Student: The target is a bacterial methylated-DNA--protein-cysteine methyltransferase: MQIDTYNTPIGFIELSHNNNVLYRLNFVSKDNGSKSDFGNMVYKQLCEYFNGERKYFEIAYELIGTSFQKNVWNALLKISYGQTRSYKDIAIDIASPKAFRAVGMANNKNPIPIIVPCHRVIGSDGGLVGYGGGLDIKIKLLQLEGVAI

The starting minibinder is: QDEYIYVITVDAQLPDGEVRTLYLTRRRSATSSDDDADRAAIALLRRTLENIRAELEARRRRQ

The predicted pose of the binder on its target:
């Protein structure tokens, strides 16, 4: 496992990868100085996204978690740039319509935020609830994508 | 402009004992088909899995 750190408009991020597969994106407070060709390619796409030039990512990744978590994360991938879904919508999509609290927990445990768009899930009333990197980052991502909040 | 987003997945059983799934997001124009690009993306994911397999086998041979 190789770990790279990059500076972005939303702060430092840490990329965990191996064999050209992304496994984790973390929001971190320090720069470890590591860089790689793979990390640089991911970083370039992230920079294009933050500049408004990219709406989707062409990066190979793996999602590791429980079957329920992976069902939630796969449903997130269907949410288009600039669109949102409610936690209830996701629960219905994965055929567990009463599991919206568990969906929220799985959404918060997303190992690769931004690329797997957990920030695009909001409350049914449009309210913002939880985000692994903090609500400030969720708000910035939604505003970048043109979502009124 | 007229595009849709989809995810390619490739599954494989690796020597580390688990089924692995790799994901790659793709974009396609709604007005065209690009089977060559899809084949290239699948080939990339398959090559990536083969590289992982070779690395695991090489580690065993060094032990």
């Amino acid at each position: 496992m190789q770990i790279d750190t990059y500076n972005t408009p939303i702060g430092f991020i840490e990329l965990s990868h191996n064999n050209n597969v992304l496994y984790r994106l973390n929001f971190v407070s320090k720069d470890n100085g590591s860089k790689s060709d793979f990390g640089n390619m991911v970083y370039k796409q992230l920079c294009e996204y933050f500049n408004g030039e990219r709406k989707y990512f062409e990066i190979a990744y793996e999602l590791i978690g429980t079957s329920f978590q992976k069902n939630v994360w796969n449903a997130l991938l269907k949410i288009s740039y600039g669109q949102t879904r409610s936690y209830k919508d996701i629960a219905i999509d994965i055929a567990s319509p009463k599991a919206f609290r568990a969906v929220g927990m799985a959404n918060n445990k997303n190992p690769i935020p931004i690329i797997v768009p957990c920030h695009r899930v909001i409350g049914s009333d449009g309210g913002l609830v939880g985000y692994g990197g903090g609500l400030d980052i969720k708000i910035k991502l939604l505003q970048l994508e043109g979502v009124a909040i | 402009q007229d595009e849709y987003i989809y995810v390619i997945t490739v599954d494989a059983q690796l020597p580390d004992g688990e089924v692995r799934t790799l994901y790659l997001t793709r974009r396609r124009s709604a007005t065209s088909s690009d089977d060559d690009a899809d084949r290239a993306a699948i080939a990339l994911l398959r090559r990536t899995l083969e590289n992982i397999r070779a690395e695991l086998e090489a580690r065993r041979r060094r032990q």

Tutor: All the structures and verdicts on binding here come from computation, not measurement.

Student: The first step is V7S. In the binder's first strand, V7 packs against the target's L77. What happens?

Tutor: Predicted affinity decreases, and the variant has no reliable placement on the target. Serine is smaller and polar, so it probably makes a poor partner for leucine.

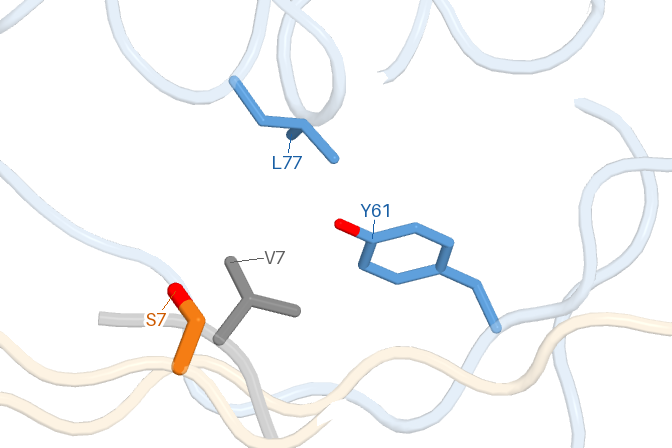
V7S near the target's Y61 and L77, with the old side chain gray, the new one orange and target residues blue. Throughout, dashed lines are the polar contacts of just the one model drawn; only those that persist from model to model count as bonds in the text.

Student: What about R20Q? On the binder's second strand, R20 hydrogen-bonds to the target's Y23 and lies against its E62, forming a salt bridge.

Tutor: It scores below the starting design, and its position is uncertain. Glutamine can hydrogen-bond but has no charge, so the missing salt bridge is a likely cause.

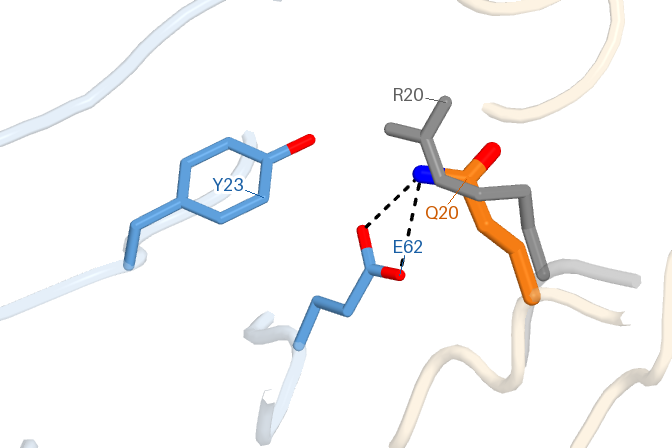
R20Q with the target's Y23 and E62.

Student: And I52F, in the binder's helix, where isoleucine only grazes the target's N19?

Tutor: Predicted binding is weaker, with no dependable bound arrangement. So faint a contact explains little, though the larger ring might disturb the helix's packing.

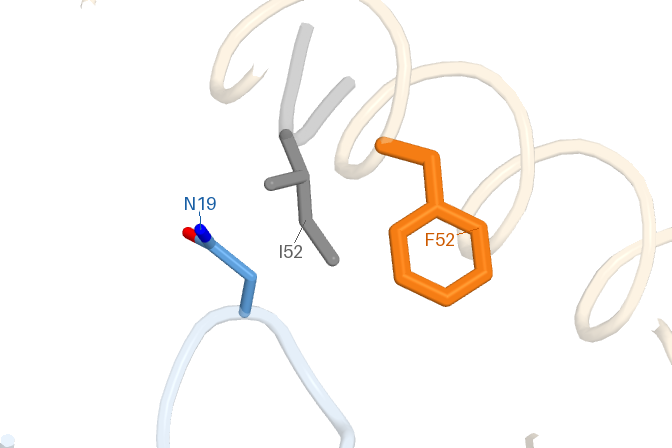
I52F beside the target's N19.

Student: Next is Y23Q. The binder's Y23, on the second strand, pairs backbone to backbone with the target's Y61 and packs against Y61, L63 and N74.

Tutor: Predicted affinity increases, making this the current lead. Glutamine keeps the pairing and packing with Y61, gives up L63 and hydrogen-bonds to N74. A flexible amide may suit this partly polar spot better than a ring. Elsewhere, the binder's T48 meets the target's N19, while its R27 loses the target's Y56.

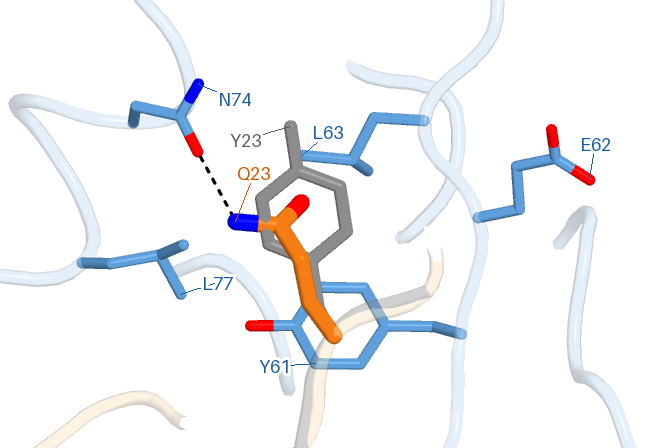
Y23Q among the target's Y61, E62, L63, N74 and L77.

Student: With Q23 kept, what does I5P do? That first-strand isoleucine rests on the target's Y56.

Tutor: It scores above the current lead and replaces it. Proline still touches Y56 and adds the target's K78 and S80, so its compact ring may fit more snugly. The binder's R27 returns to Y56, and its T48 leaves N19.

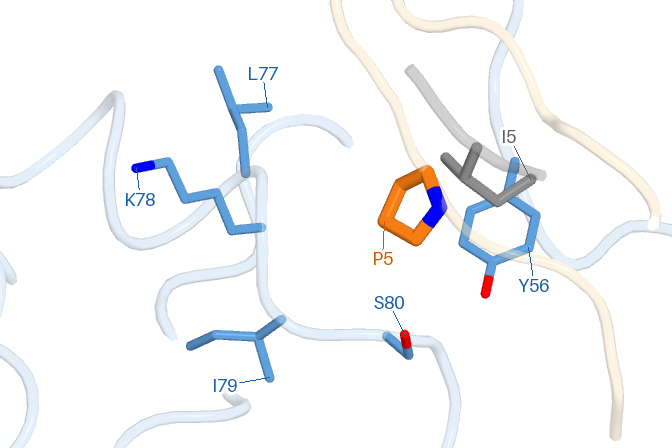
I5P with the target's Y56, L77, K78, I79 and S80.

Student: How does T25L fare? The binder's T25, on the second strand, hydrogen-bonds to the target's Y61.

Tutor: Predicted binding weakens. Leucine packs against the target's F57, Y61 and L77 and gains a backbone bond to I59, but the bond to Y61 goes, and the binder's V7 loses L77. The binder's E3 reaches Y56, and its R27 meets E58 while nearing the target's similarly charged R54. The extra bulk may rearrange more than it helps.

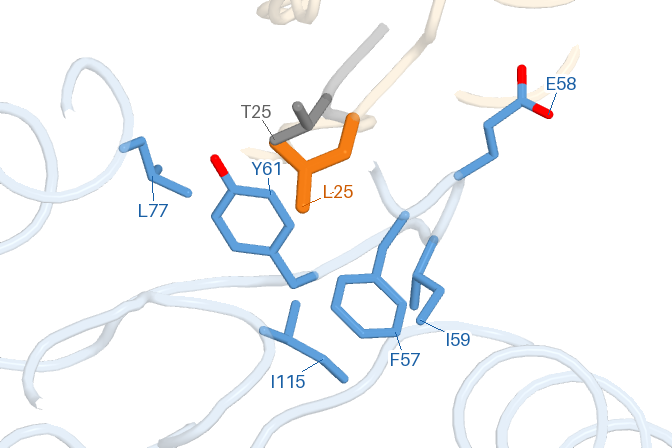
T25L among the target's F57, E58, I59, Y61, L77 and I115.

Student: Then R27V, further along that strand, where arginine lies against the target's Y56?

Tutor: Predicted affinity increases, so V27 joins Q23 and P5 in the current lead. Valine touches the same tyrosine, and the contacts alone don't explain the gain. Valine does favor strands, and may offer the packing without a long, mobile, charged side chain.

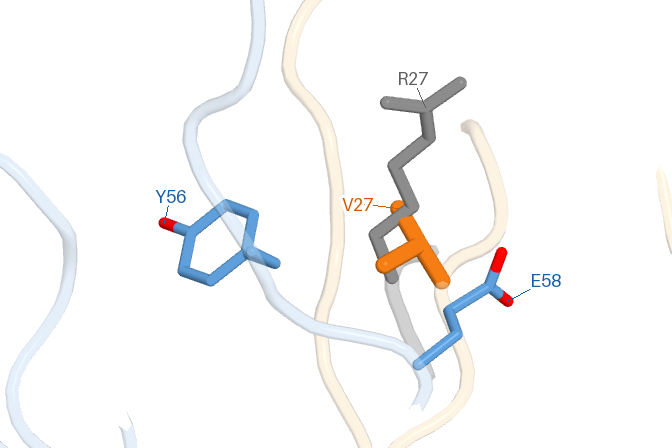
R27V with the target's Y56 and E58.

Student: What about T25V? In the current lead, the binder's T25 only brushes the target's F57, E58, I59 and Y61.

Tutor: This one scores below the current lead. Valine brushes the same residues, leaving no clear explanation. Since both valine and leucine fall short, threonine's hydroxyl may be useful.

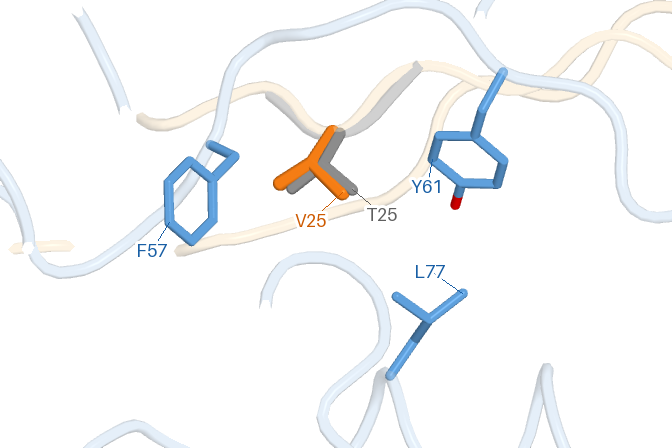
T25V near the target's F57, Y61 and L77.

Student: And R20G, at the binder arginine that holds the target's Y23 and E62?

Tutor: Predicted affinity decreases sharply, and no convincing complex emerges. Glycine has no side chain to reach either partner, and it may also loosen the strand.

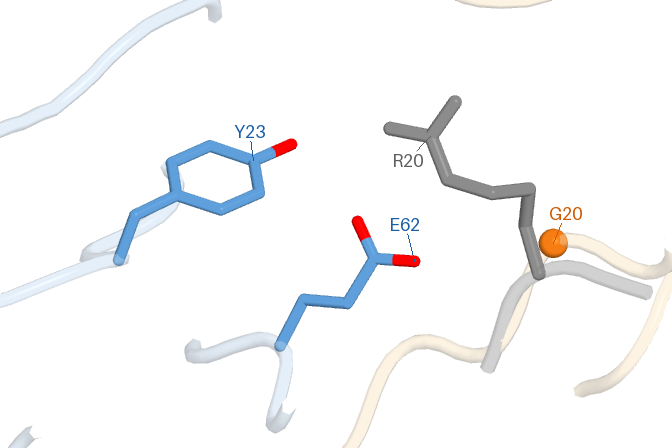
R20G laid onto the earlier design's pose, with the target's Y23 and E62.

Student: In the binder's helix, T48 makes only glancing contact with the target's N19 and V21. What does T48L do?

Tutor: Predicted binding is stronger, and L48 is carried forward. Leucine packs against V21, plausibly because its longer hydrophobic side chain spans a gap that threonine cannot. It also generally suits helices better.

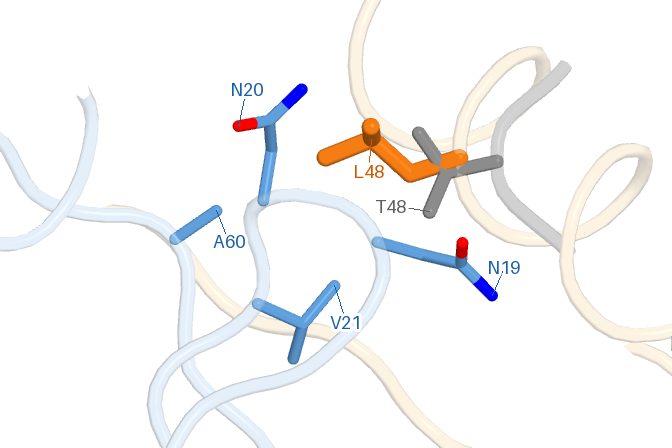
T48L with the target's N19, N20, V21 and A60.

Student: What of R46Q, in the same helix? R46 has no consistent contact with the target.

Tutor: It scores far below the current lead. Glutamine makes no consistent contact either, so the interface doesn't account for this. The arginine might support the binder's own fold or charge balance.

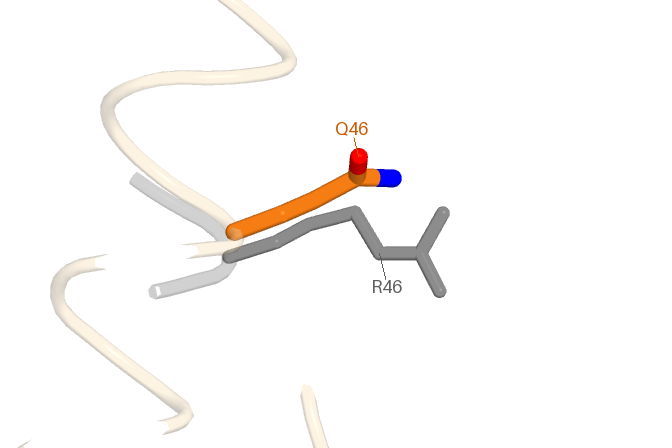
R46Q, with no target residue close enough to be drawn.

Student: Now Q23V. The binder's Q23 pairs with and packs against the target's Y61, and hydrogen-bonds to N74.

Tutor: Predicted binding is much weaker. Valine keeps Y61 and touches L63, but cannot hydrogen-bond to N74, and the binder shifts. Its V19 and T21 gain backbone bonds with the target's K70 and L63. Meanwhile the binder's L22, L24 and E55 lose the target's V21, I59 and N19, respectively. A short, branched, nonpolar side chain seems unable to hold the earlier alignment.

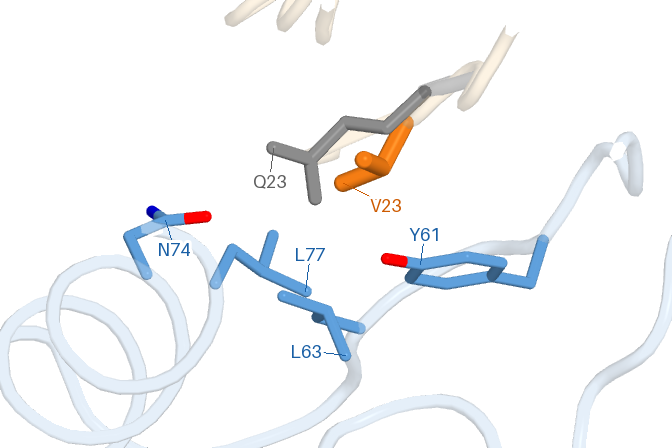
Q23V with the target's Y61, L63, N74 and L77.

Student: What happens with L24R? This second-strand leucine packs against the target's E58 and I59.

Tutor: Predicted affinity falls steeply, and the binder has no well-defined place on the target. A nearby glutamate might seem to invite arginine, but the position probably needs hydrophobic packing more than charge.

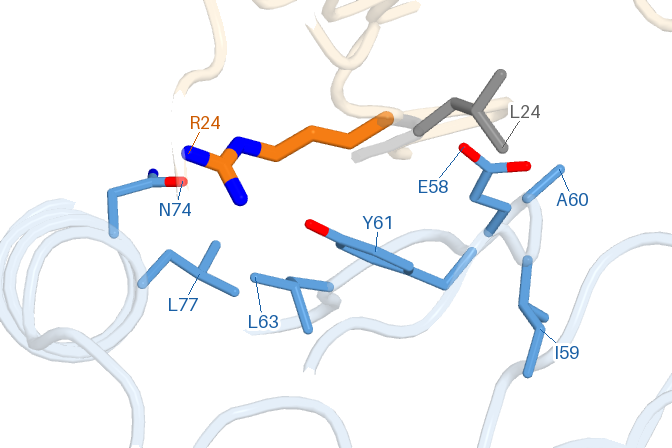
L24R laid onto the earlier design's pose, with the target's E58, I59, A60, Y61, L63, N74 and L77.

Student: And R20N, replacing the binder's link to the target's Y23 and E62?

Tutor: It scores far below the current lead, without a trustworthy pose. Asparagine is neutral like glutamine and shorter still, so polarity alone appears insufficient.

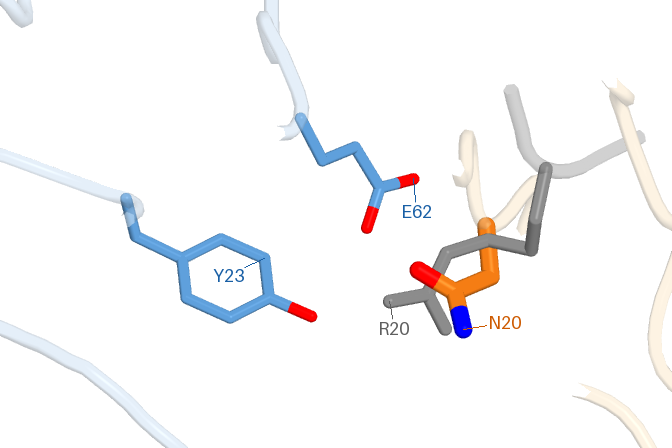
R20N laid onto the earlier design's pose, with the target's Y23 and E62.

Student: Q23Y restores the binder's original tyrosine, where glutamine now contacts the target's Y61 and N74. How does it compare?

Tutor: Predicted affinity decreases. Tyrosine keeps the Y61 contacts, packs against L63 and L77, and this time hydrogen-bonds to N74, while the binder's N51 meets the target's N19. That bond alone therefore cannot explain glutamine's advantage; its slimmer shape may matter too.

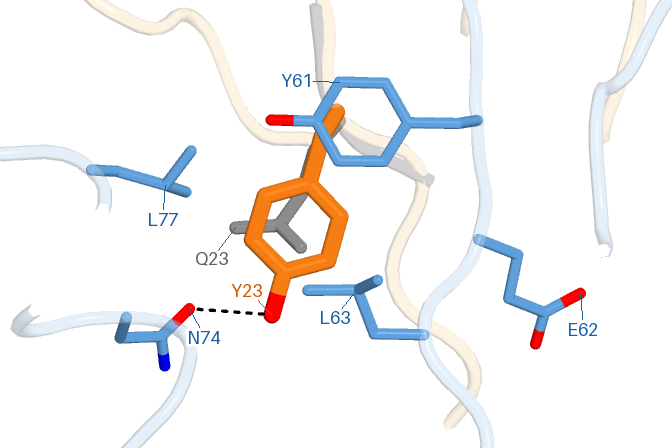
Q23Y among the target's Y61, E62, L63, N74 and L77.

Student: What about R26W? On the binder's second strand, R26 forms a salt bridge with the target's E58.

Tutor: Predicted binding is far weaker, and the placement becomes unreliable. Tryptophan removes the charge pairing and adds a bulky ring, either of which could be responsible.

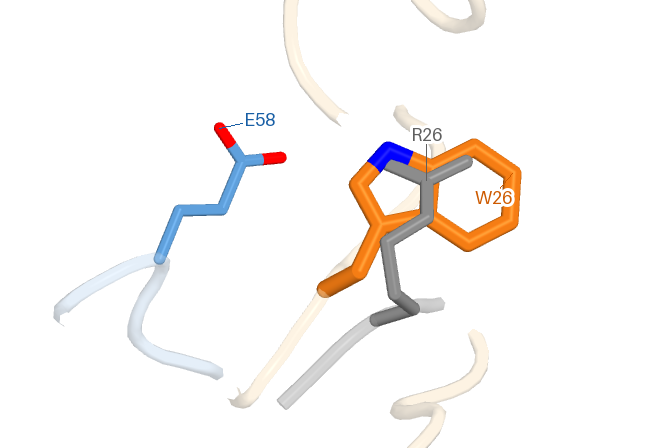
R26W beside the target's E58.

Student: And Q23I, at the binder glutamine that meets the target's Y61 and N74?

Tutor: Predicted affinity decreases greatly. Isoleucine keeps Y61 and packs against L63 and L77, but lacks the N74 bond. The binder shifts much as with valine, gaining bonds to the target's K70 and L63 and losing the same contacts with V21, I59 and N19. Both side chains are nonpolar and branch near the backbone, so either feature could be the trouble.

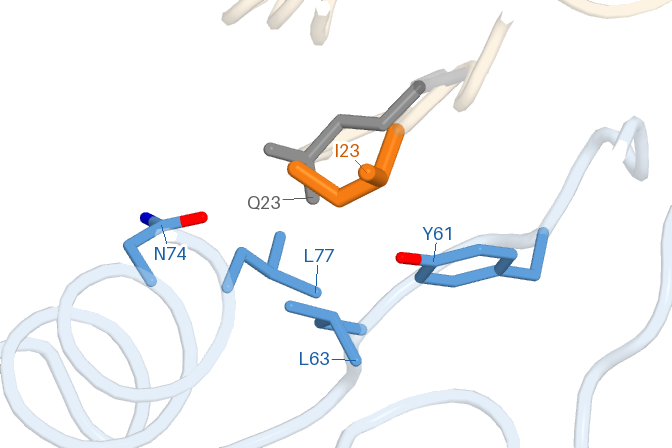
Q23I with the target's Y61, L63, N74 and L77.

Student: How does R20F do, putting a ring where the binder's arginine meets the target's Y23 and E62?

Tutor: It scores far below the current lead, and no pose is convincing. Phenylalanine could in principle stack on tyrosine, but supplies neither the hydrogen bond nor the salt bridge. Every replacement here removes the positive charge, suggesting that it matters.

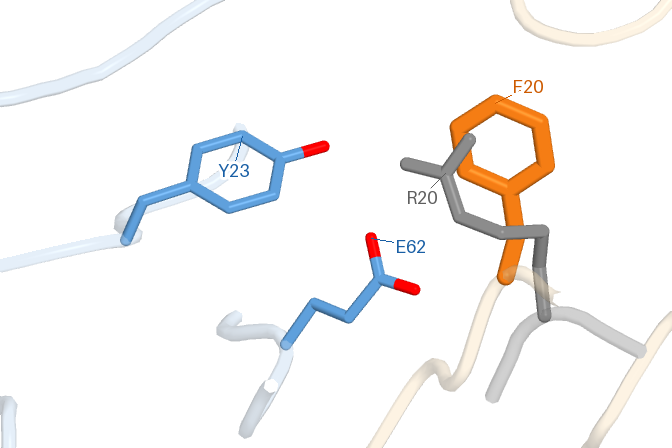
R20F laid onto the earlier design's pose, with the target's Y23 and E62.

Student: What about L24Q, at the binder leucine lying against the target's E58 and I59?

Tutor: Predicted binding is much weaker. Glutamine touches I59 and A60, and the binder's V27 and R47 gain hydrogen bonds with the target's E58 and N20. However, the binder's V7 loses L77, R26 loses its salt bridge to E58, and L48 loses V21. Together with the arginine result, this suggests that leucine's nonpolar fit keeps the wider interface seated.

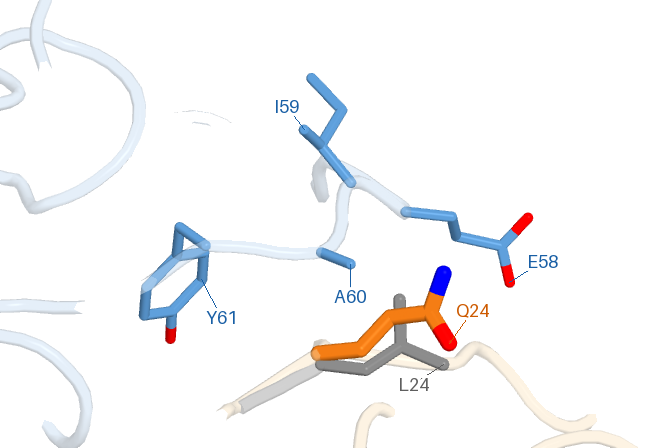
L24Q with the target's E58, I59, A60 and Y61.

Student: Which design comes out best overall?

Tutor: The one carrying I5P, Y23Q, R27V and T48L. It scores far above the start and has a confidently predicted interface. Its sequence is: QDEYPYVITVDAQLPDGEVRTLQLTRVRSATSSDDDADRAAIALLRRLLENIRAELEARRRRQ

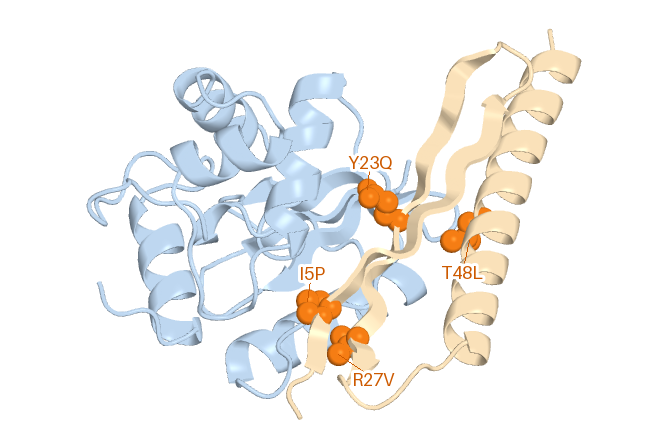
The final complex, with the target pale blue, the binder pale orange and side chains that differ from the start as orange spheres.

Student: So what does this target want from a binder?

Tutor: The predictions favor a strand that pairs with the target's Y61 backbone through binder position 23, where glutamine also reaches N74. They favor arginines at binder positions 20 and 26, facing the target's E62 and E58, with R20 also bonding to the target's Y23.

Hydrophobic side chains do much of the rest: the binder's L24 against the target's E58 and I59, V7 against L77, P5 and V27 against Y56, and L48 against V21. The binder's L22 also packs against V21 and E62, and its E55 hydrogen-bonds to N18 and N19, though neither is varied here.

On the binder, the predictions argue against neutral replacements for R20, tryptophan at 26, polar residues at 7 or 24, and valine or isoleucine at 23. They also favor keeping T25, R46 and I52, despite their light or absent contacts. Extra contacts are not enough in themselves, especially when they come at the expense of existing ones.